User: Which surface of this bacterial histidine kinase does the 86-residue minibinder cover?

Target: MNKLKEFQSAKDVMSKKVILIDGMASAKEAVEIMRKEKVGALIVKKRHQQDACGIVNVHDFIKGVTLQDKTSEEVNVFEIMTKPVISVPANMDAKYVASLLTNVGIRMAPVEENGEYIGMISLSDLIIENLLF

Starting binder: MSKAEKALAGVFPVLRRYLRSLRRRSRDDDDDDDDDENAELMAELQKKIKKLKKEMAKNGGGGDGDQLKAIAYHLAKTLIQLARAR

This is the structural model for those sequences.
Amino acid sequence: MNKLKEFQSAKDVMSKKVILIDGMASAKEAVEIMRKEKVGALIVKKRHQQDACGIVNVHDFIKGVTLQDKTSEEVNVFEIMTKPVISVPANMDAKYVASLLTNVGIRMAPVEENGEYIGMISLSDLIIENLLF
Amino acid sequence: MSKAEKALAGVFPVLRRYLRSLRRRSRDDDDDDDDDENAELMAELQKKIKKLKKEMAKNGGGGDGDQLKAIAYHLAKTLIQLARAR
């Protein structure tokens, strides 16, 4: 009757909601979507098939808009996003996910399975939701 | 830490540097020196991932070896995507 011993993968820890946005959307539109959908990051759509996706999160808005003394209407998502987004495979052990995120210097990544983003995983997911400690 | 885990950990700083280098190219700084730096970092990434794959082959699979092999494969795919994103 002990459920705490199980291996925990990225898929076990992830949030299942993945929200996409066009890179030409304004930072204001992006924040409104994040607020409405209650997500910590948005995946930025590819411009064409051989392009890569990007990612934008709360810290990107702070660094790219607020600290630059700009309005959220005048900044587009593509100007502040991280591209290409770095994903993690669904079966990746949570400890290796934590190592990747920390050492690459990113806080959140999409979880990939069979070429599809099936969820989002963050450092907070690894700690708060699954008690790695 | 195993040699395979060290090899994996060695990939991440180079990946971080490459991502930062891609960010610099977006700043009206489009010359051959930037392309050479990106190419050097990509080559270093390929070398690090190849070393990781080599360490995985020594383990012969099983245990953490299977997990690390899957990660190495995923990183190789990531390199292809990074190269295409320019």

Reply: It covers a largely hydrophobic patch running from target Pro84 and Ile86 through Met92 to a helix bearing Tyr96, Leu100 and Val104. Binder helices 1 and 3 make the contacts. All structures and outcomes here are computed, and none of these binders has been made or assayed. Each mutant is compared with the baseline, the best design so far.

User: What do the binder edits Lys6→Arg, Gln67→Asn and Ala85→Gln do?

Reply: In helix 3, Gln67 hydrogen-bonds to the backbone of target Asn91 and Asp93 and rests against Met92 and Tyr96, while Ala85 grazes target Ala52. Lys6, in helix 1, has no stable contact. Predicted binding is reduced, and no reliable pose emerges. The shorter asparagine may fit the target loop less well, though any of the edits could contribute.

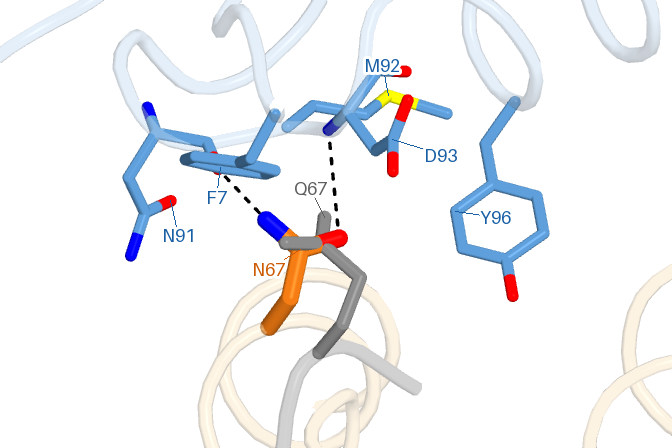
Gln67→Asn, with the old side chain gray, the new one orange, and target residues including Asn91, Asp93 and Tyr96 blue. Each close-up shows one of several predicted models, with close polar atoms joined by dashes; a bond that most other predictions lack is treated as absent in the text.

User: What about Leu15→Asn with Arg16→Val?

Reply: These helix 1 residues lie against target Ile86 and Val104, respectively. The calculation strongly disfavors the pair and cannot place the binder with confidence. A polar amide probably suits this greasy patch poorly, and valine lacks arginine's reach.

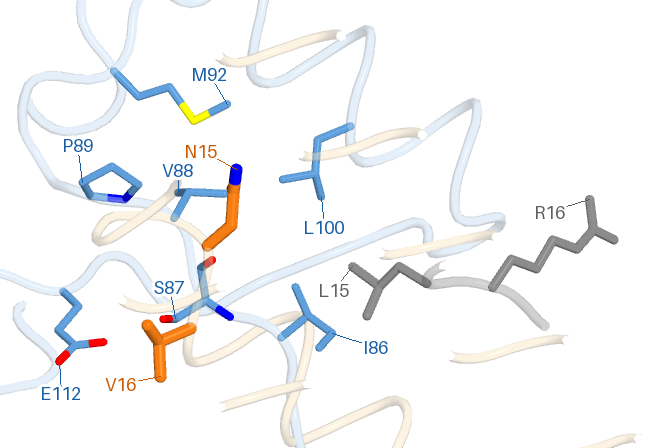
Leu15→Asn and Arg16→Val, laid onto the baseline pose, with target Ile86, Met92 and Leu100.

User: And Phe12→Leu, Leu19→Ile and Arg84→Asp?

Reply: Phe12 sits on target Ser99, Leu100, Asn103 and Val104, Leu19 covers target Pro84 and Ile86, and Arg84 brushes target Gln50. The predicted effect is strongly negative, with no dependable pose. Losing the broad aromatic ring is a plausible cause, but it is not isolated.

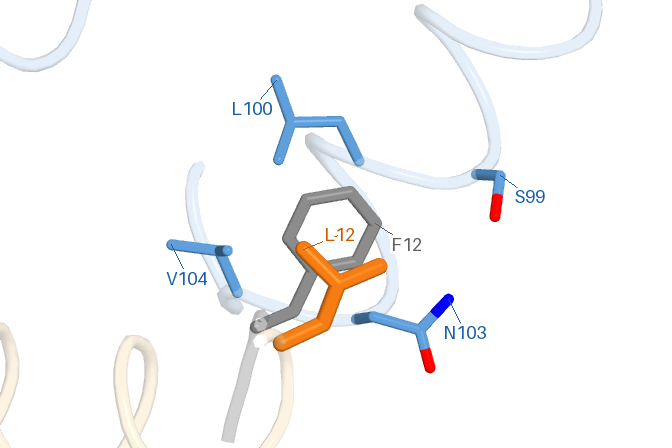
Phe12→Leu beside target Ser99, Leu100, Asn103 and Val104.

User: How do Ser26→Lys and Arg27→Tyr fare?

Reply: Neither original residue, both in helix 1, holds a steady contact. Predicted binding is improved, and this mutant becomes the baseline. Lys26 hydrogen-bonds to the backbone of target Met81, Tyr27 lies on target Lys63 and Gly64, and binder Ala85 now meets target Pro84. Together the edits appear to extend the interface.

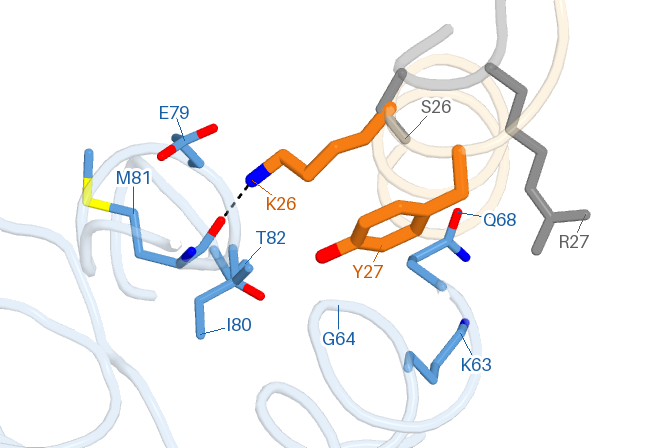
Ser26→Lys and Arg27→Tyr near target Lys63, Gly64 and Met81, with the old binder laid onto the new pose.

User: What happens with Leu15→Gly, Ile71→Asn and His74→Gln?

Reply: Leu15 now contacts target Val104, and Ile71 covers target Met92 and Tyr96. His74 hydrogen-bonds to target Ser87 and nestles against Val88, Pro89 and Glu112. The mutant is expected to reduce affinity greatly and has no trustworthy pose. It probably strips packing from both helices, and glycine may also destabilize helix 1.

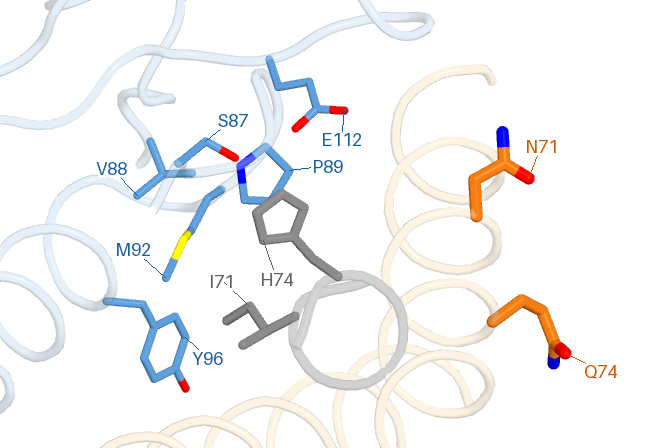
Ile71→Asn and His74→Gln, laid onto the baseline pose, with target Ser87, Pro89, Met92 and Tyr96.

User: What about Arg23→Lys with Gln67→Glu?

Reply: Arg23 forms a salt bridge with target Asp60 but lies near the like-charged Lys63. Gln67 bonds to the backbone of target Asn91 and Asp93. Predicted binding is sharply reduced, and the placement is uncertain. Glutamate cannot donate hydrogen bonds as glutamine does, and target Asp93 may repel it, though the lysine's share is unknown.

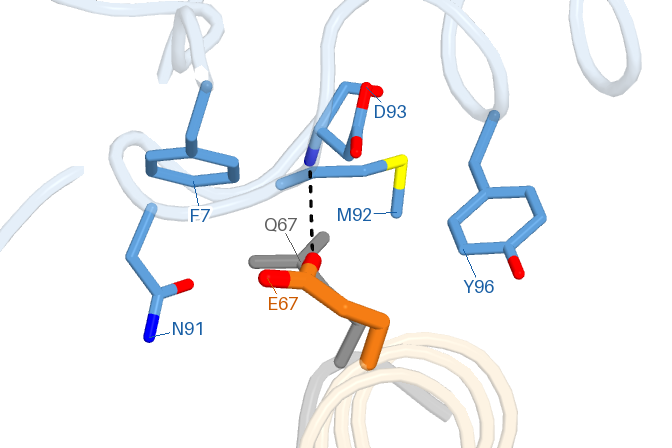
Gln67→Glu beside target Asn91, Met92 and Asp93.

User: And Ala9→Val, Ala70→Met and Leu82→Ala?

Reply: Ala9 and Ala70 only skim target Ser99 and Asn91, respectively, while Leu82 rests on target Pro84. The calculation favors this mutant, so all three edits are kept. Met70 spreads over target Pro89, Asn91 and Met92, Val9 stays marginal, and Ala82 still reaches target Pro84. Binder Gln81 and Ala85 also engage target Asp51, with Ala85 leaving Pro84. Methionine filling unused space is a likely explanation, although it cannot take sole credit.

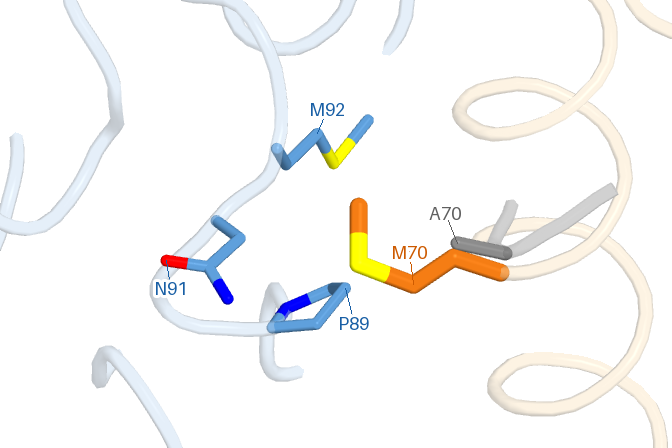
Ala70→Met beside target Pro89, Asn91 and Met92.

User: What does Ala85→Ser do alone?

Reply: Ala85 touches target Asp51, and its backbone hydrogen-bonds to target Arg47. Predicted binding is essentially unchanged, so alanine stays. Serine keeps the Asp51 contact and bonds to the backbone of target Ala52, perhaps just repaying the cost of taking its hydroxyl out of water.

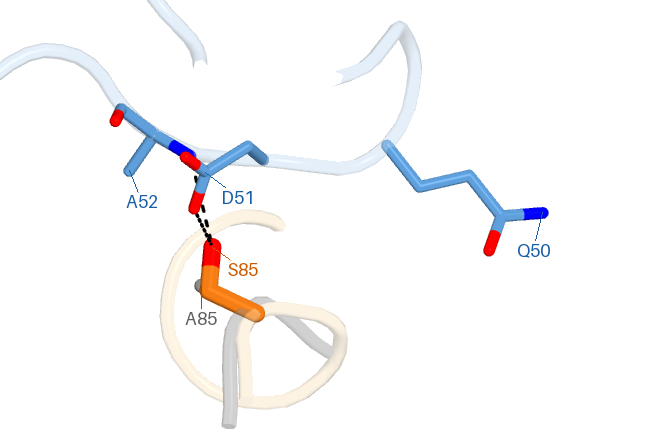
Ala85→Ser beside target Gln50, Asp51 and Ala52.

User: How about Leu19→Ala, Lys26→Met and Asp64→Asn?

Reply: Leu19 lies on target Ile86, Lys26 bonds to the backbone of target Met81, and Asp64 forms a salt bridge with target Lys95. The predicted effect is negative and large. Ala19 hardly reaches Ile86, Met26 only grazes target Phe78, Glu79 and Ile80, and Asn64 hydrogen-bonds to target Tyr96. The three lost interactions seem to outweigh new contacts made by binder Leu22 and Arg23.

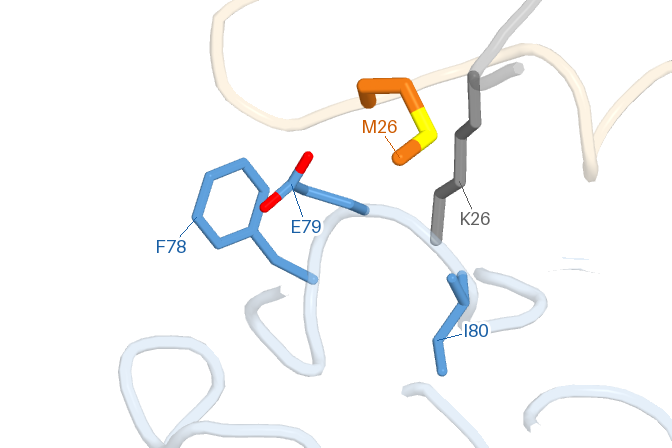
Lys26→Met near target Phe78, Glu79 and Ile80, with the old binder laid onto the new pose.

User: And Arg23→Glu by itself?

Reply: In this baseline, Arg23 only brushes target Thr82 and Ile106. The edit is expected to enhance affinity and is carried forward. Glu23 forms a salt bridge with target Lys63, which probably outweighs having target Asp60 nearby. Binder Lys26 also gains a bond to the backbone of target Ile80, while binder Gln81 loses its bond to Asp51.

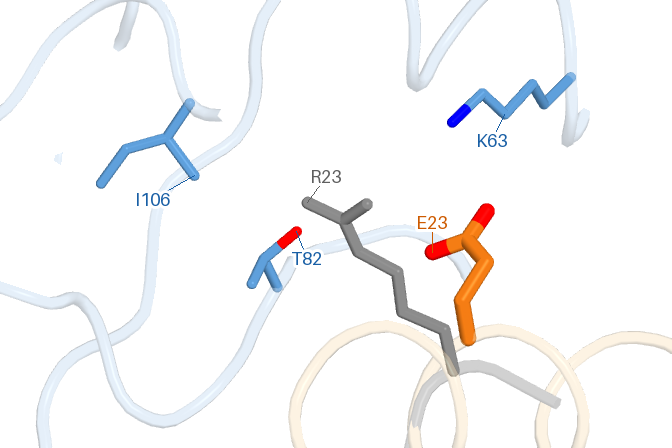
Arg23→Glu with target Lys63, Thr82 and Ile106.

User: What comes of Val9→Phe, Phe12→Pro and Glu23→Asp?

Reply: Val9 skims target Ser99, Phe12 covers the target helix around Leu100, and Glu23 pairs with target Lys63. This mutant is heavily disfavored by the calculation, which finds no convincing pose. Proline removes the aromatic ring and probably distorts helix 1, obscuring what the other edits do.

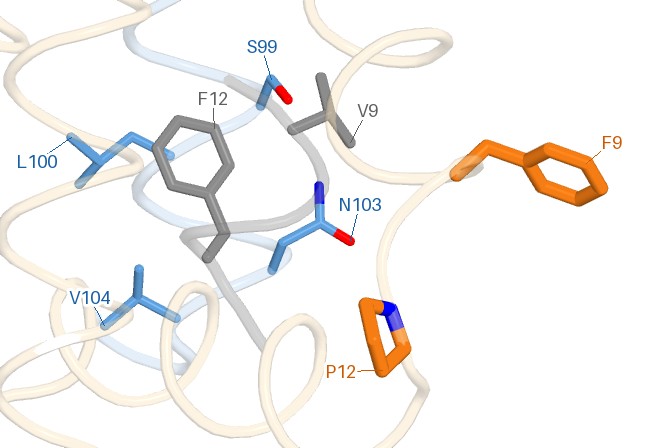
Val9→Phe and Phe12→Pro, laid onto the baseline pose, with target Ser99, Leu100, Asn103 and Val104.

User: What about Leu19→Met, Tyr27→Phe and Arg84→Lys?

Reply: Leu19 now sits loosely near target Pro84, Ile86 and Val104. Tyr27 contacts target Lys63, Gly64 and Gln68, and Arg84 grazes target Gln50. Predicted binding is reduced. Phe27 loses Gln68, Lys84 stays peripheral, and Met19 settles on Ile86 as binder Leu15 leaves it. Binder Lys26 gains a salt bridge to target Asp60, but Ala85 loses its bond to target Arg47. These mixed changes give no clear cause.

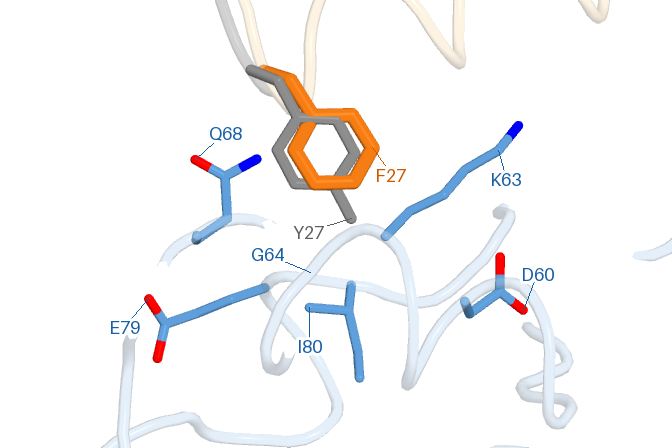
Tyr27→Phe beside target Lys63, Gly64 and Gln68.

User: And Glu5→Gln, Ile71→Leu and Leu75→Tyr?

Reply: Glu5 hydrogen-bonds to target Tyr96, Ile71 presses on target Met92 and Tyr96, and Leu75 just reaches target Leu100. A large reduction in affinity is expected, and the pose is unresolved. A bulky tyrosine beside a reshaped position 71 may crowd the center of the interface.

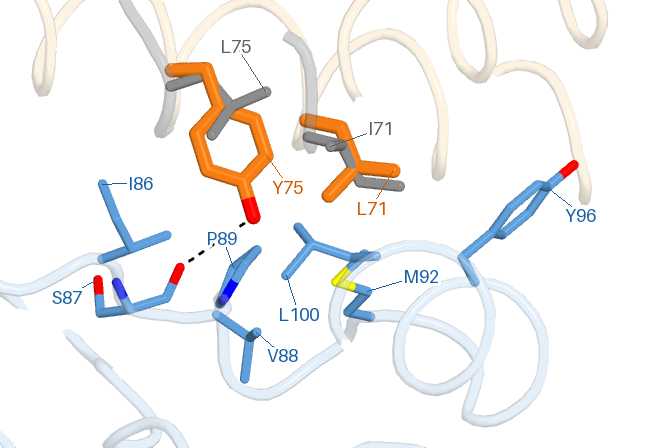
Ile71→Leu and Leu75→Tyr with target Ile86, Met92, Tyr96 and Leu100.

User: How do Asn38→Ile, Lys48→Arg and Gln81→Leu fare?

Reply: Asn38 and Lys48, in helix 2, have no lasting target contact, and Gln81 brushes target Gln50 and Ala52. The predicted effect is positive, making this the baseline. Ile38 and Arg48 remain off the interface, and Leu81 touches it only lightly. Binder Thr78 gains packing against target Pro84, while binder Ala85 loosens from target Arg47 and Asp51. The contacts do not readily explain the gain.

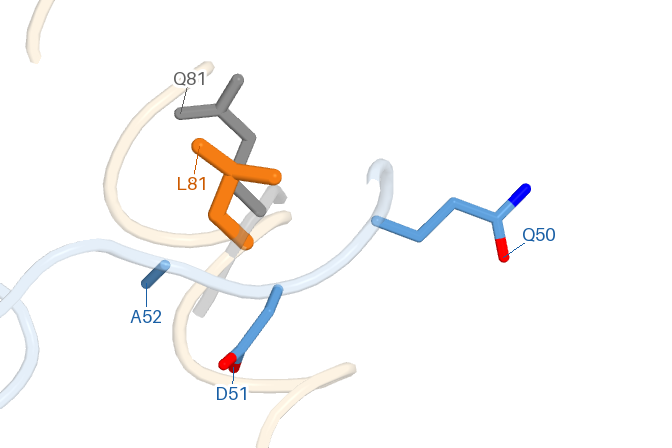
Gln81→Leu beside target Gln50, Asp51 and Ala52.

User: What does Gln67→Asn do on its own?

Reply: Gln67 still bonds to the backbone of target Asn91 and Asp93 and lies against Met92, Asp93 and Tyr96. The calculation disfavors the edit. Asn67 keeps both hydrogen bonds but loses Tyr96, and binder Asp64 moves near the like-charged target Asp93. Despite added packing by binder Arg16 and Lys26, glutamine's length seems to matter, letting it reach both loop and ring.

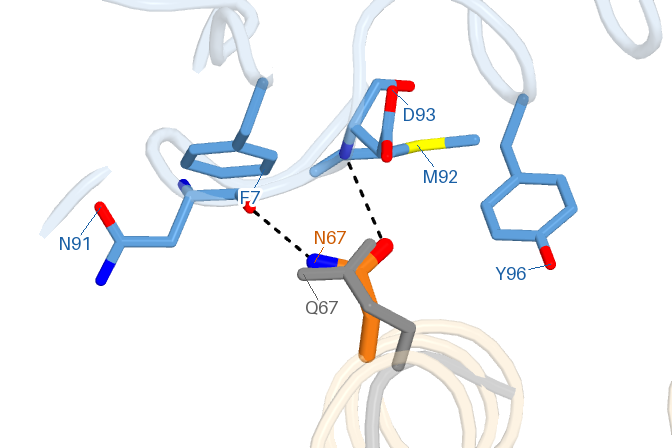
Gln67→Asn with target Asn91, Met92, Asp93 and Tyr96.

User: And Val9→Ser with Gln67→Ala?

Reply: Val9 skims target Ser99 and Asn103, while Gln67 spans that same loop and ring. Predicted binding is greatly reduced. Ser9 makes no stable contact, and Ala67 touches only target Tyr96. Binder Glu5 loses Tyr96, and binder Asp64 loses its salt bridge to target Lys95. The amide's hydrogen bonds may hold this whole region in place, although the serine could contribute to the loss.

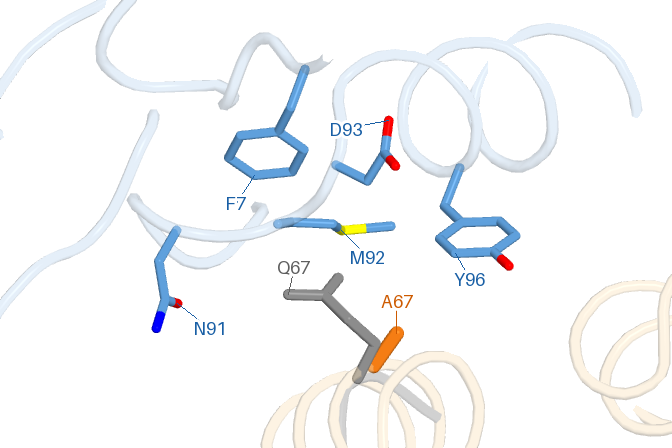
Gln67→Ala beside target Asn91, Asp93 and Tyr96.

User: What about Glu40→Ala, Met42→Leu and Ala85→Glu?

Reply: Glu40 and Met42, in helix 2, lack steady contacts, and Ala85 lies lightly against target Arg47, Asp51, Ala52 and Lys83. The predicted effect is strongly negative, with no reliable placement. Glutamate may be too large here or repelled by Asp51, or the helix 2 edits may disturb the binder's fold.

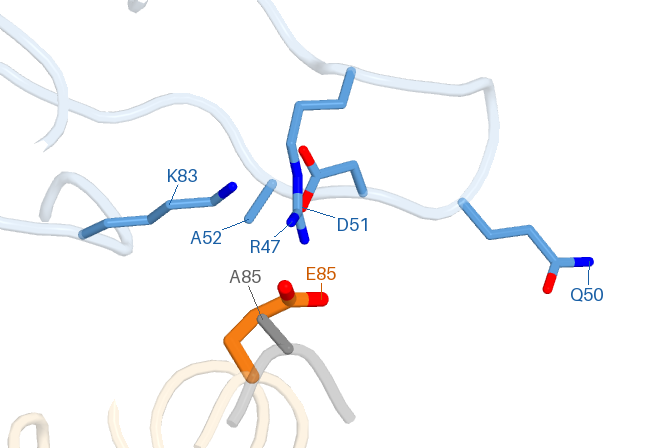
Ala85→Glu with target Arg47, Asp51, Ala52 and Lys83.

User: Which design is best overall?

Reply: It carries Ala9→Val, Arg23→Glu, Ser26→Lys, Arg27→Tyr, Asn38→Ile, Lys48→Arg, Ala70→Met, Gln81→Leu and Leu82→Ala. Its predicted binding is greatly improved over the start, and its interface is modelled with confidence.

Final binder: MSKAEKALVGVFPVLRRYLRSLERRKYDDDDDDDDDEIAELMAELQKRIKKLKKEMAKNGGGGDGDQLKMIAYHLAKTLILAARAR

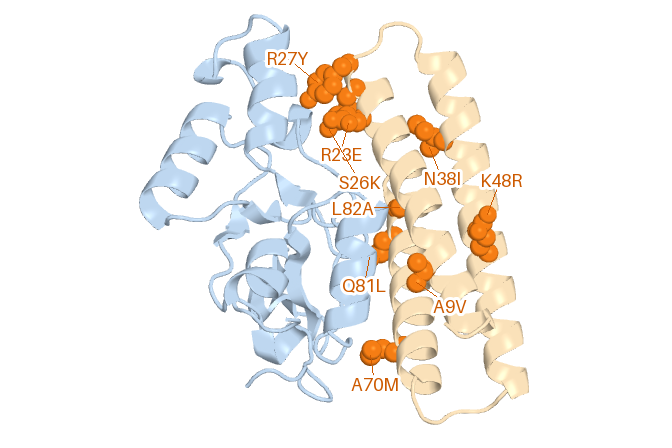
The final complex, with the target pale blue, the binder pale orange and side chains that differ from the start as orange spheres.

User: So what does this target want from a binder?

Reply: The predictions favor a hydrophobic center with polar anchors around it. On binder helix 1, that means aromatic Phe12 against the target helix, with Leu15 and Leu19 over target Ile86. On helix 3, it means Leu68, Met70 and Ile71 across target Pro89, Met92 and Tyr96, His74 bonding to target Ser87, and a long, neutral amide at position 67 for the target's loop backbone.

At the rim, they favor acidic side chains at binder positions 23 and 64 facing target Lys63 and Lys95, a lysine at 26 donating to the target backbone, and a tyrosine at 27 over target Lys63 and Gly64. Position 85 accepts a small alanine or serine. Only the preferences at 23, 67 and 85 rest on single edits, and the others are inferred from contacts and combined edits.

The calculations argue against shortening Gln67, shrinking the central hydrophobic residues or making them polar, putting glycine or proline in helix 1 and, more tentatively, adding bulk at 75 or 85.